The target was a DUF4174 domain-containing protein from Polaribacter: MVFIGQNIEKHQWKHRVLLIFTDDKNADDFKDQIKVLSKEKEGLVERKLGVYQFTKNDFRVDFNEVWTSSNSLHRKYVNINDSFKVLLLGLDGGVKLEQNKVLSLEKLFTIIDGMPMRRSELKRKN

The starting binder was a nanobody (VHH) of 123 residues: EVQLVESGGGLVQPGGSLRLSCAASGFTLDFALYSWVRQAPGKGLEWVATIWFGGSLKDYVDSVQGRFTISRDNAKKSLYLQMNSLRAEDTAVYYCARQSLLSILSGRGFDKRGQGTLVTVSS

Modelled complex:
Amino acid sequence: MVFIGQNIEKHQWKHRVLLIFTDDKNADDFKDQIKVLSKEKEGLVERKLGVYQFTKNDFRVDFNEVWTSSNSLHRKYVNINDSFKVLLLGLDGGVKLEQNKVLSLEKLFTIIDGMPMRRSELKRKN
Amino acid sequence: EVQLVESGGGLVQPGGSLRLSCAASGFTLDFALYSWVRQAPGKGLEWVATIWFGGSLKDYVDSVQGRFTISRDNAKKSLYLQMNSLRAEDTAVYYCARQSLLSILSGRGFDKRGQGTLVTVSS
Repeated sequence: MVFIGQNIEKHQWKHRVLLIFTDDKNADDFKDQIKVLSKEKEGLVERKLGVYQFTKNDFRVDFNEVWTSSNSLHRKYVNINDSFKVLLLGLDGGVKLEQNKVLSLEKLFTIIDGMPMRRSELKRKN
Repeated sequence: EVQLVESGGGLVQPGGSLRLSCAASGFTLDFALYSWVRQAPGKGLEWVATIWFGGSLKDYVDSVQGRFTISRDNAKKSLYLQMNSLRAEDTAVYYCARQSLLSILSGRGFDKRGQGTLVTVSS
């Protein structure tokens, strides 16, 4: 039995995840994307959104200053994604958005806030 | 090519503890997420826990939250599942599984798994 393409029942992560890929940490798209997200950090946390940032050689979690080096980063990932790419993964592990341009906060929050599990979260208020 | 080998399963009484290990060999692909998935006798696959790149983001199915802890040691190329307060319902074959960055970008599920290790929780 192979897991590839196989459905797993009741798969539900507790976090949504945004993946950001760039060829260059100094690229305008990447810097703009980080600046956009940095304006509303509390909004990201409240939506249970983790942010992962990848170059060809390292990655960073959320807005930590430290990048973790990885010798296993394959150039084929970069070639697939051009110079910049953003992916949003939902609680079910499915891709909810994929684009090669900066993702606005408005679009990001509109997508997340429209998800069924997000609506349940919002109904649970003290 | 990465190969995954689970170990640490066995027979344990309800309320007991076990620690499962998953050793990776071959190329080390740090740009992957790792999960534990289990299959009870006669049942489908159930996701149990996931640990993301870097190890700080972890998720658990509700039925094991607070009892199980997933961890990874990139230097030892190992993934762990600490299982406490075990219940009869936790009886299953436990698999560690990988979803590489390529699989995520391609919209695919897990691309590697081990052979499994049996956990039996019984009096």

All structures and effects on binding were computed, not measured. Residues are numbered sequentially along each chain, not by an antibody scheme.

The site had two parts. The target's N-terminal loop, from Phe3 to His15, lay along the binder's framework residues Val37, Leu45 and Trp47 and reached into its CDR loops. A largely hydrophobic strand surface, including target Val17, Phe21, Tyr52, Phe54, Leu87 and Leu89, met aromatic and aliphatic side chains from all three CDRs. Each mutant was made from, and compared with, the current lead, meaning the best design so far.

## Mutant 1: position 53 in CDR2

Predicted binding to the target under p.Phe53Tyr was impaired. Binder Phe53 had rested against target Tyr52 and Phe54, with its backbone hydrogen-bonded to Tyr52. The mutant could not be placed reliably, so its contacts were unknown. Tyrosine adds only a hydroxyl, which may have been hard to accommodate among these aromatic rings. The starting design remained the lead.

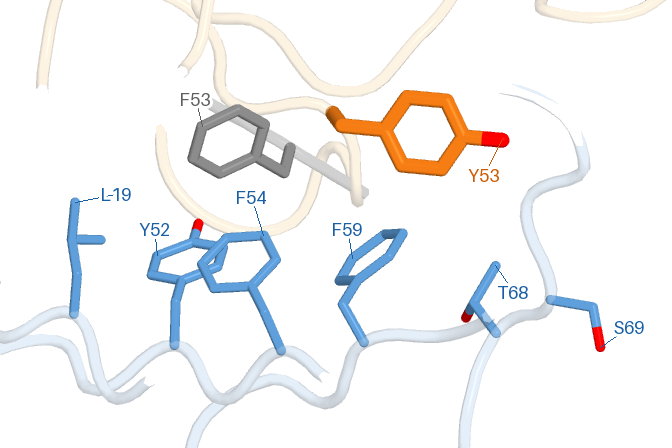
The p.Phe53Tyr swap laid onto the earlier pose, with the old side chain gray, the new one orange, and target residues including Tyr52, Phe54 and Phe59 blue. The close-ups each come from a single predicted structure, whose polar contacts are dashed; the text counts only contacts that most of the models share.

## Mutant 2: position 110 in CDR3

Given p.Phe110Leu, the binder was expected to bind about as well as before. Binder Phe110 had touched target Phe3 and Ile8 and shared a backbone hydrogen bond with Ile4. Leucine kept no lasting contact, and the binder's framework lost some hold on target Phe3 and Gln6, while binder Leu101 reached target Leu73. The phenyl ring's contacts thus appeared dispensable or replaceable. The swap was not kept.

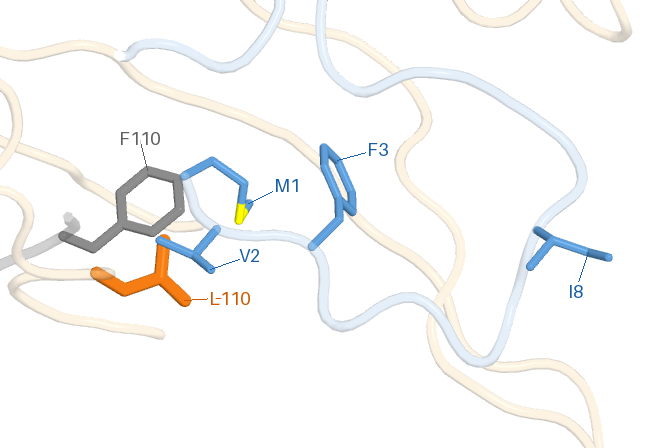
The p.Phe110Leu swap beside target Met1, Val2, Phe3 and Ile8.

## Mutant 3: position 33 in CDR1

The modelled interface for p.Leu33Phe was worse than that of the current lead. Binder Leu33 had leaned on target Trp13, as did binder Trp47, Thr50, Trp52 and Asp59. No dependable arrangement emerged for the mutant, but a larger, rigid ring may have overcrowded this shared space. Leucine stayed.

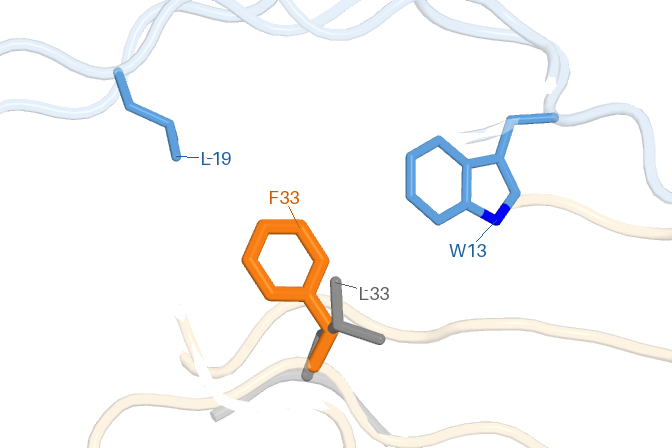
The p.Leu33Phe swap superimposed on the earlier pose, near target Trp13 and Leu19.

## Mutant 4: position 110 in CDR3

The p.Phe110Tyr swap raised predicted affinity. Binder Tyr110 kept the ring contacts with target Phe3 and Ile8, added Met1 and formed a hydrogen bond to His11, while its backbone partner changed from Ile4 to Val2. Farther away, binder Asp30 gained a hydrogen bond to target Ser70. Since leucine had done about as well as phenylalanine, the benefit plausibly came from the new hydroxyl more than from the ring. This mutant became the current lead.

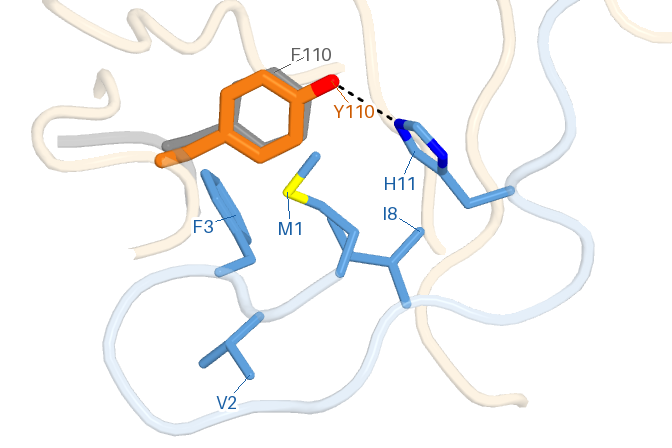
The p.Phe110Tyr swap with target Met1, Val2, Phe3, Ile8 and His11.

## Mutant 5: position 52 in CDR2

Computed binding under p.Trp52Phe was improved. Binder Trp52 had contacted target Trp13, Val17 and Leu89, and phenylalanine gave up Leu89 while keeping the others. Binder Leu105 gained target Ile80, and binder Asp30 stopped packing against target Ser70. The contacts alone did not explain the gain, although a smaller ring may have let the surrounding surfaces settle together better. The swap was carried forward alongside Tyr110.

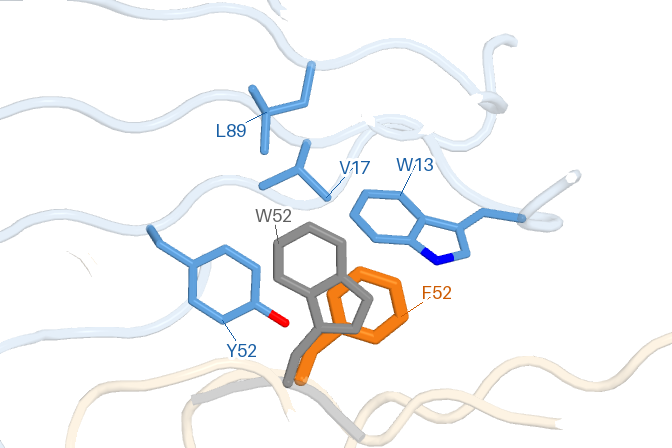
The p.Trp52Phe swap among target Trp13, Val17, Tyr52 and Leu89.

## Mutant 6: position 105 in CDR3

With p.Leu105Ile, the binder was predicted to bind far worse. Binder Leu105 had nestled among target Phe21, Ile80 and Leu87, whereas the mutant found no convincing position on the target. Isoleucine matches leucine in size but branches nearer the backbone, so the loss suggested a demand for a particular side-chain shape or loop conformation. The lead kept leucine.

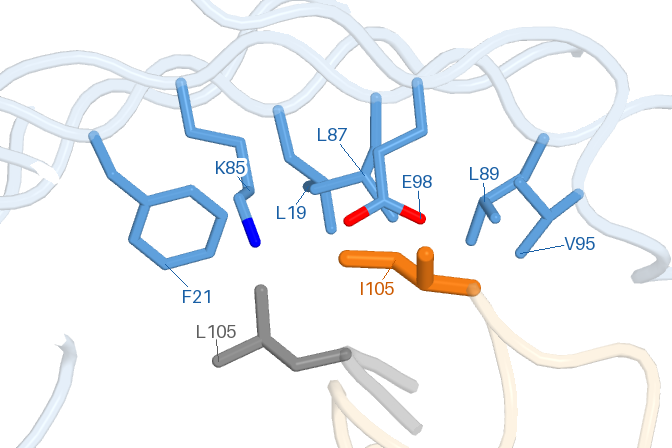
The p.Leu105Ile swap laid onto the earlier pose, with target residues including Phe21, Leu87 and Leu89.

## Mutant 7: position 99 in CDR3

The predicted interface for p.Gln99Arg was far better than that of the current lead. Binder Gln99 had lain against target Met1, whereas arginine formed a hydrogen bond to the backbone of target Gly93. Binder Tyr60 also gained a backbone hydrogen bond to target Lys14, while framework contacts with target Phe3 and Ile4 were lost. Arginine's long chain ends in a strong hydrogen-bond donor, which probably reached an anchor that glutamine could not. This mutant became the current lead.

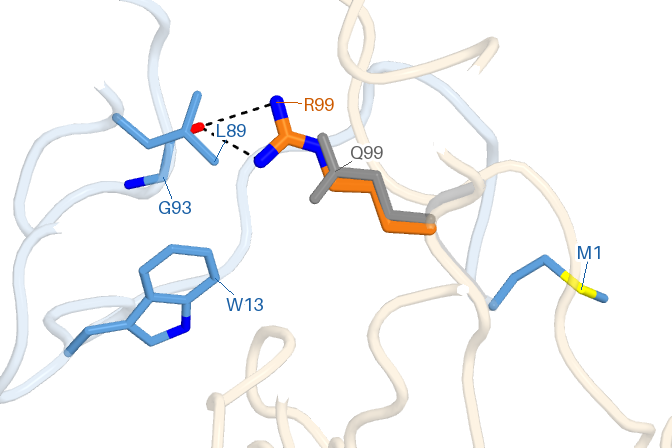
The p.Gln99Arg swap with target Met1, Trp13, Leu89 and Gly93.

## Mutant 8: position 31 in CDR1

The p.Phe31Tyr swap sharply lowered predicted affinity. Binder Phe31 had covered a hydrophobic patch formed by target Phe54, Phe59 and Leu73. The mutant's placement was too uncertain to give contacts. One possible cause was that a hydroxyl at the ring's tip would have to shed water without finding a polar partner. The swap was discarded.

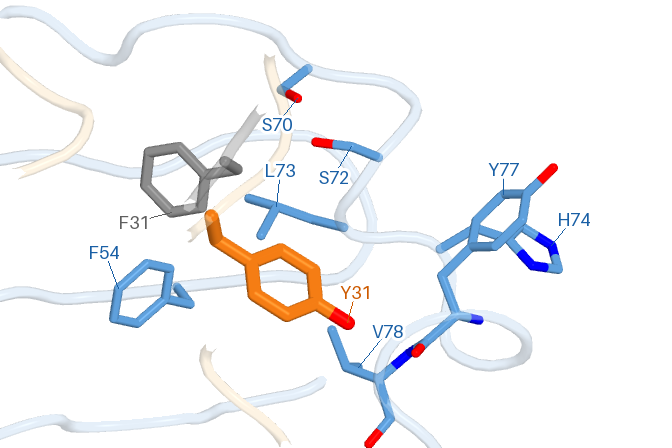
The p.Phe31Tyr swap overlaid on the earlier pose, near target residues including Phe54, Ser70, Leu73 and Tyr77.

## Mutant 9: position 52 in CDR2

Modelled binding under p.Phe52Trp, a return to the starting residue, was greatly impaired. Binder Phe52 had touched target Trp13 and Val17, and tryptophan added target Tyr52 and Leu89. The backbone of binder Phe53 regained its hydrogen bond to target Tyr52, but that of binder Tyr60 lost its bond to target Lys14. More contact did not mean a better design, perhaps because the bulkier ring disturbed the seating of CDR2 against the target's loop. Phe52 was retained.

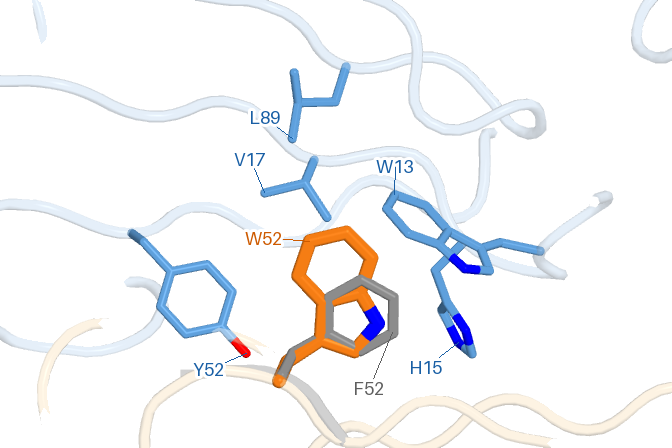
The p.Phe52Trp swap among target Trp13, His15, Val17, Tyr52 and Leu89.

## Mutant 10: position 53 in CDR2

Given p.Phe53Tyr, the current lead was expected to bind far worse. Binder Phe53 had still been resting on target Tyr52 and Phe54, and tyrosine again left the complex without a trustworthy geometry. A loss in two different backgrounds strengthened the inference that the hydroxyl itself was unwelcome. The lead was unchanged.

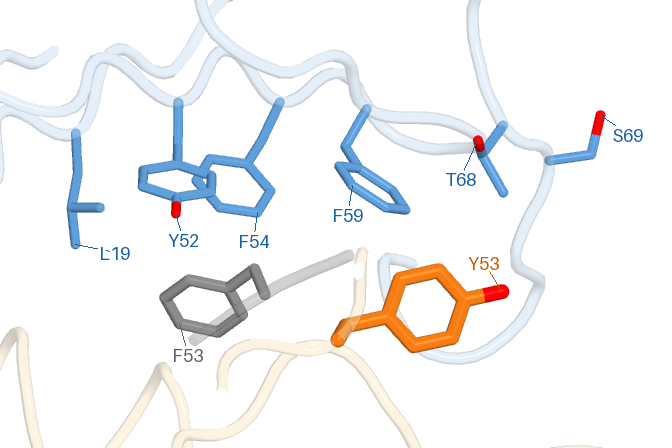
The p.Phe53Tyr swap superimposed on the earlier pose, with target residues including Leu19, Tyr52 and Phe54.

## Mutant 11: position 31 in CDR1

The computed interface for p.Phe31Trp was about equal to that of the current lead. Binder Trp31 kept target Phe54 and Phe59, lost Leu73, and spread onto Asn57, Asp58, Ser70 and His74. Framework contacts with target Phe3 and Ile4 returned. The position appeared to have room for a larger ring, implying that size had not been tyrosine's problem, but the broader, more polar contact brought no clear advantage. Phe31 stayed.

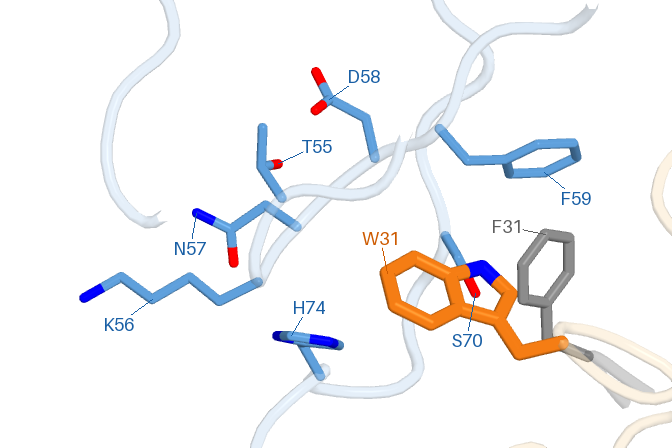
The p.Phe31Trp swap beside target residues including Asn57, Asp58, Phe59, Ser70 and His74.

## Mutant 12: position 102 in CDR3

The p.Leu102Gln swap left predicted affinity essentially unchanged. Binder Leu102 had no persistent partner in the current lead, while glutamine formed a hydrogen bond to the backbone of target Asn79. That bond may merely have replaced similar ones to water, as often happens at the edge of an interface. The swap was not carried forward.

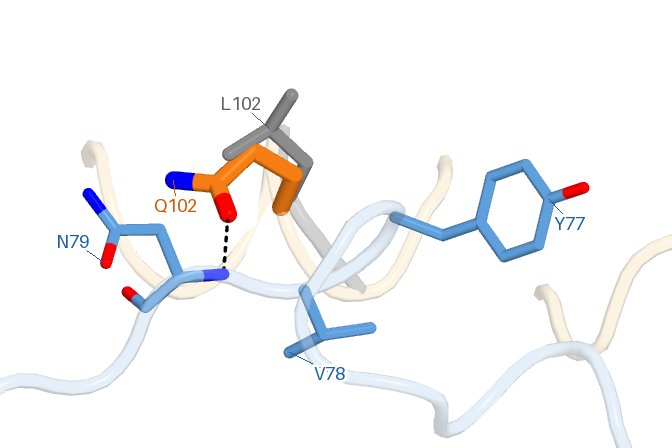
The p.Leu102Gln swap near target Tyr77, Val78 and Asn79.

## Mutant 13: position 57 in CDR2

Predicted binding under p.Leu57Ser was severely impaired. Binder Leu57 had lain against the rings of target His15 and Tyr52, and serine offered only a hydrogen bond to Tyr52. Although binder Phe52 gained target His15, binder Asp59 stopped packing against that residue, and binder Thr50 lost both its packing and its hydrogen bond with target Trp13. Leucine's nonpolar bulk therefore seemed to support its neighbours' contacts as well as its own. It was kept.

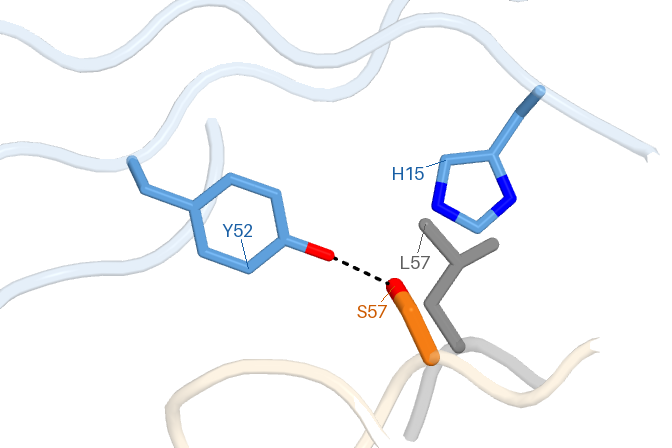
The p.Leu57Ser swap with target His15 and Tyr52.

## Mutant 14: position 59 in CDR2

With p.Asp59Trp, the binder was expected to bind far worse. Binder Asp59 had formed hydrogen bonds to the backbone of target Lys14 and His15 and to the His15 side chain. Tryptophan still touched target Trp13 and Lys14 but made none of these bonds. The binder shifted, making new contacts with target Met1, Ile8 and Tyr77, while its Trp47 and Thr50 lost interactions with target Trp13. The small carboxylate had probably held the target's loop in register, which a large indole could not do. The swap was rejected.

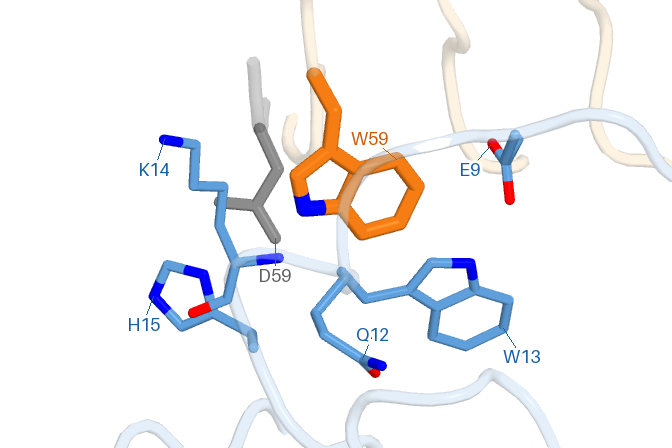
The p.Asp59Trp swap beside target Glu9, Gln12, Trp13, Lys14 and His15.

## Mutant 15: position 111 in CDR3

The modelled interface for p.Asp111Tyr was worse than that of the current lead. Binder Asp111 had only grazed target Ile4. Tyrosine pressed against Ile4 and Ile8 and shared a backbone hydrogen bond with Ile4, and binder Leu102 reached target Tyr77. However, binder Leu45 lost target Gln6 and Ile8, and binder Leu105 lost target Leu87. The new ring may have competed with the framework for the same stretch of loop. Asp111 stayed.

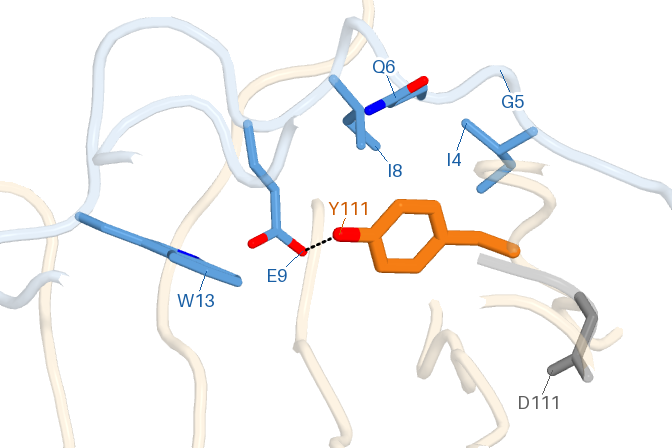
The p.Asp111Tyr swap with target residues including Ile4, Gln6 and Ile8.

## The resulting design and the target's preferences

The best design combined p.Trp52Phe, p.Gln99Arg and p.Phe110Tyr. Its interface was modelled with confidence, and its predicted binding was far better than that of the starting nanobody.

Its sequence was: EVQLVESGGGLVQPGGSLRLSCAASGFTLDFALYSWVRQAPGKGLEWVATIFFGGSLKDYVDSVQGRFTISRDNAKKSLYLQMNSLRAEDTAVYYCARRSLLSILSGRGYDKRGQGTLVTVSS

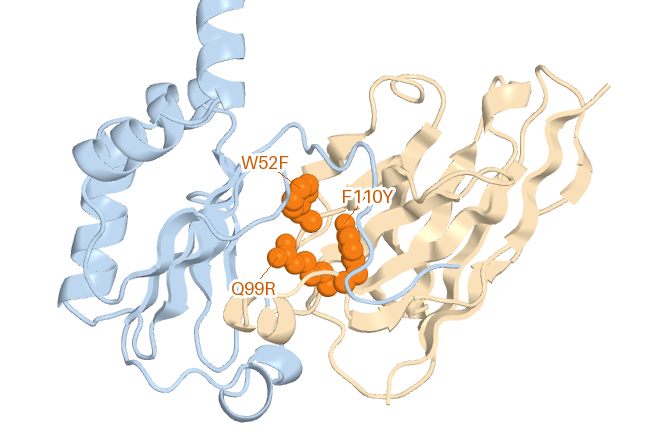
The whole final complex, with the target pale blue, the binder pale orange, and the changed side chains Phe52, Arg99 and Tyr110 as orange spheres.

On the target's hydrophobic strands, the predictions favored nonpolar binder side chains of particular shapes: phenylalanine or tryptophan at 31, phenylalanine at 52 and 53, and leucine at 105. Around target Trp13 and His15 they favored leucine at binder positions 33 and 57. Framework residues Leu45 and Trp47 also lined the target's N-terminal loop, but were never varied.

On the target's loops, the predictions favored well-placed polar groups: binder Asp59 for target Lys14 and His15, binder Arg99 for the backbone of target Gly93, and binder Tyr110 for target His11. Binder position 102 accepted either leucine or glutamine.

The predictions argued against tyrosine at binder positions 31, 53 and 111, added bulk at 33, 52 and 59, isoleucine at 105 and serine at 57. Extra contacts alone were a poor guide, and each was best weighed against what the rest of the interface gave up.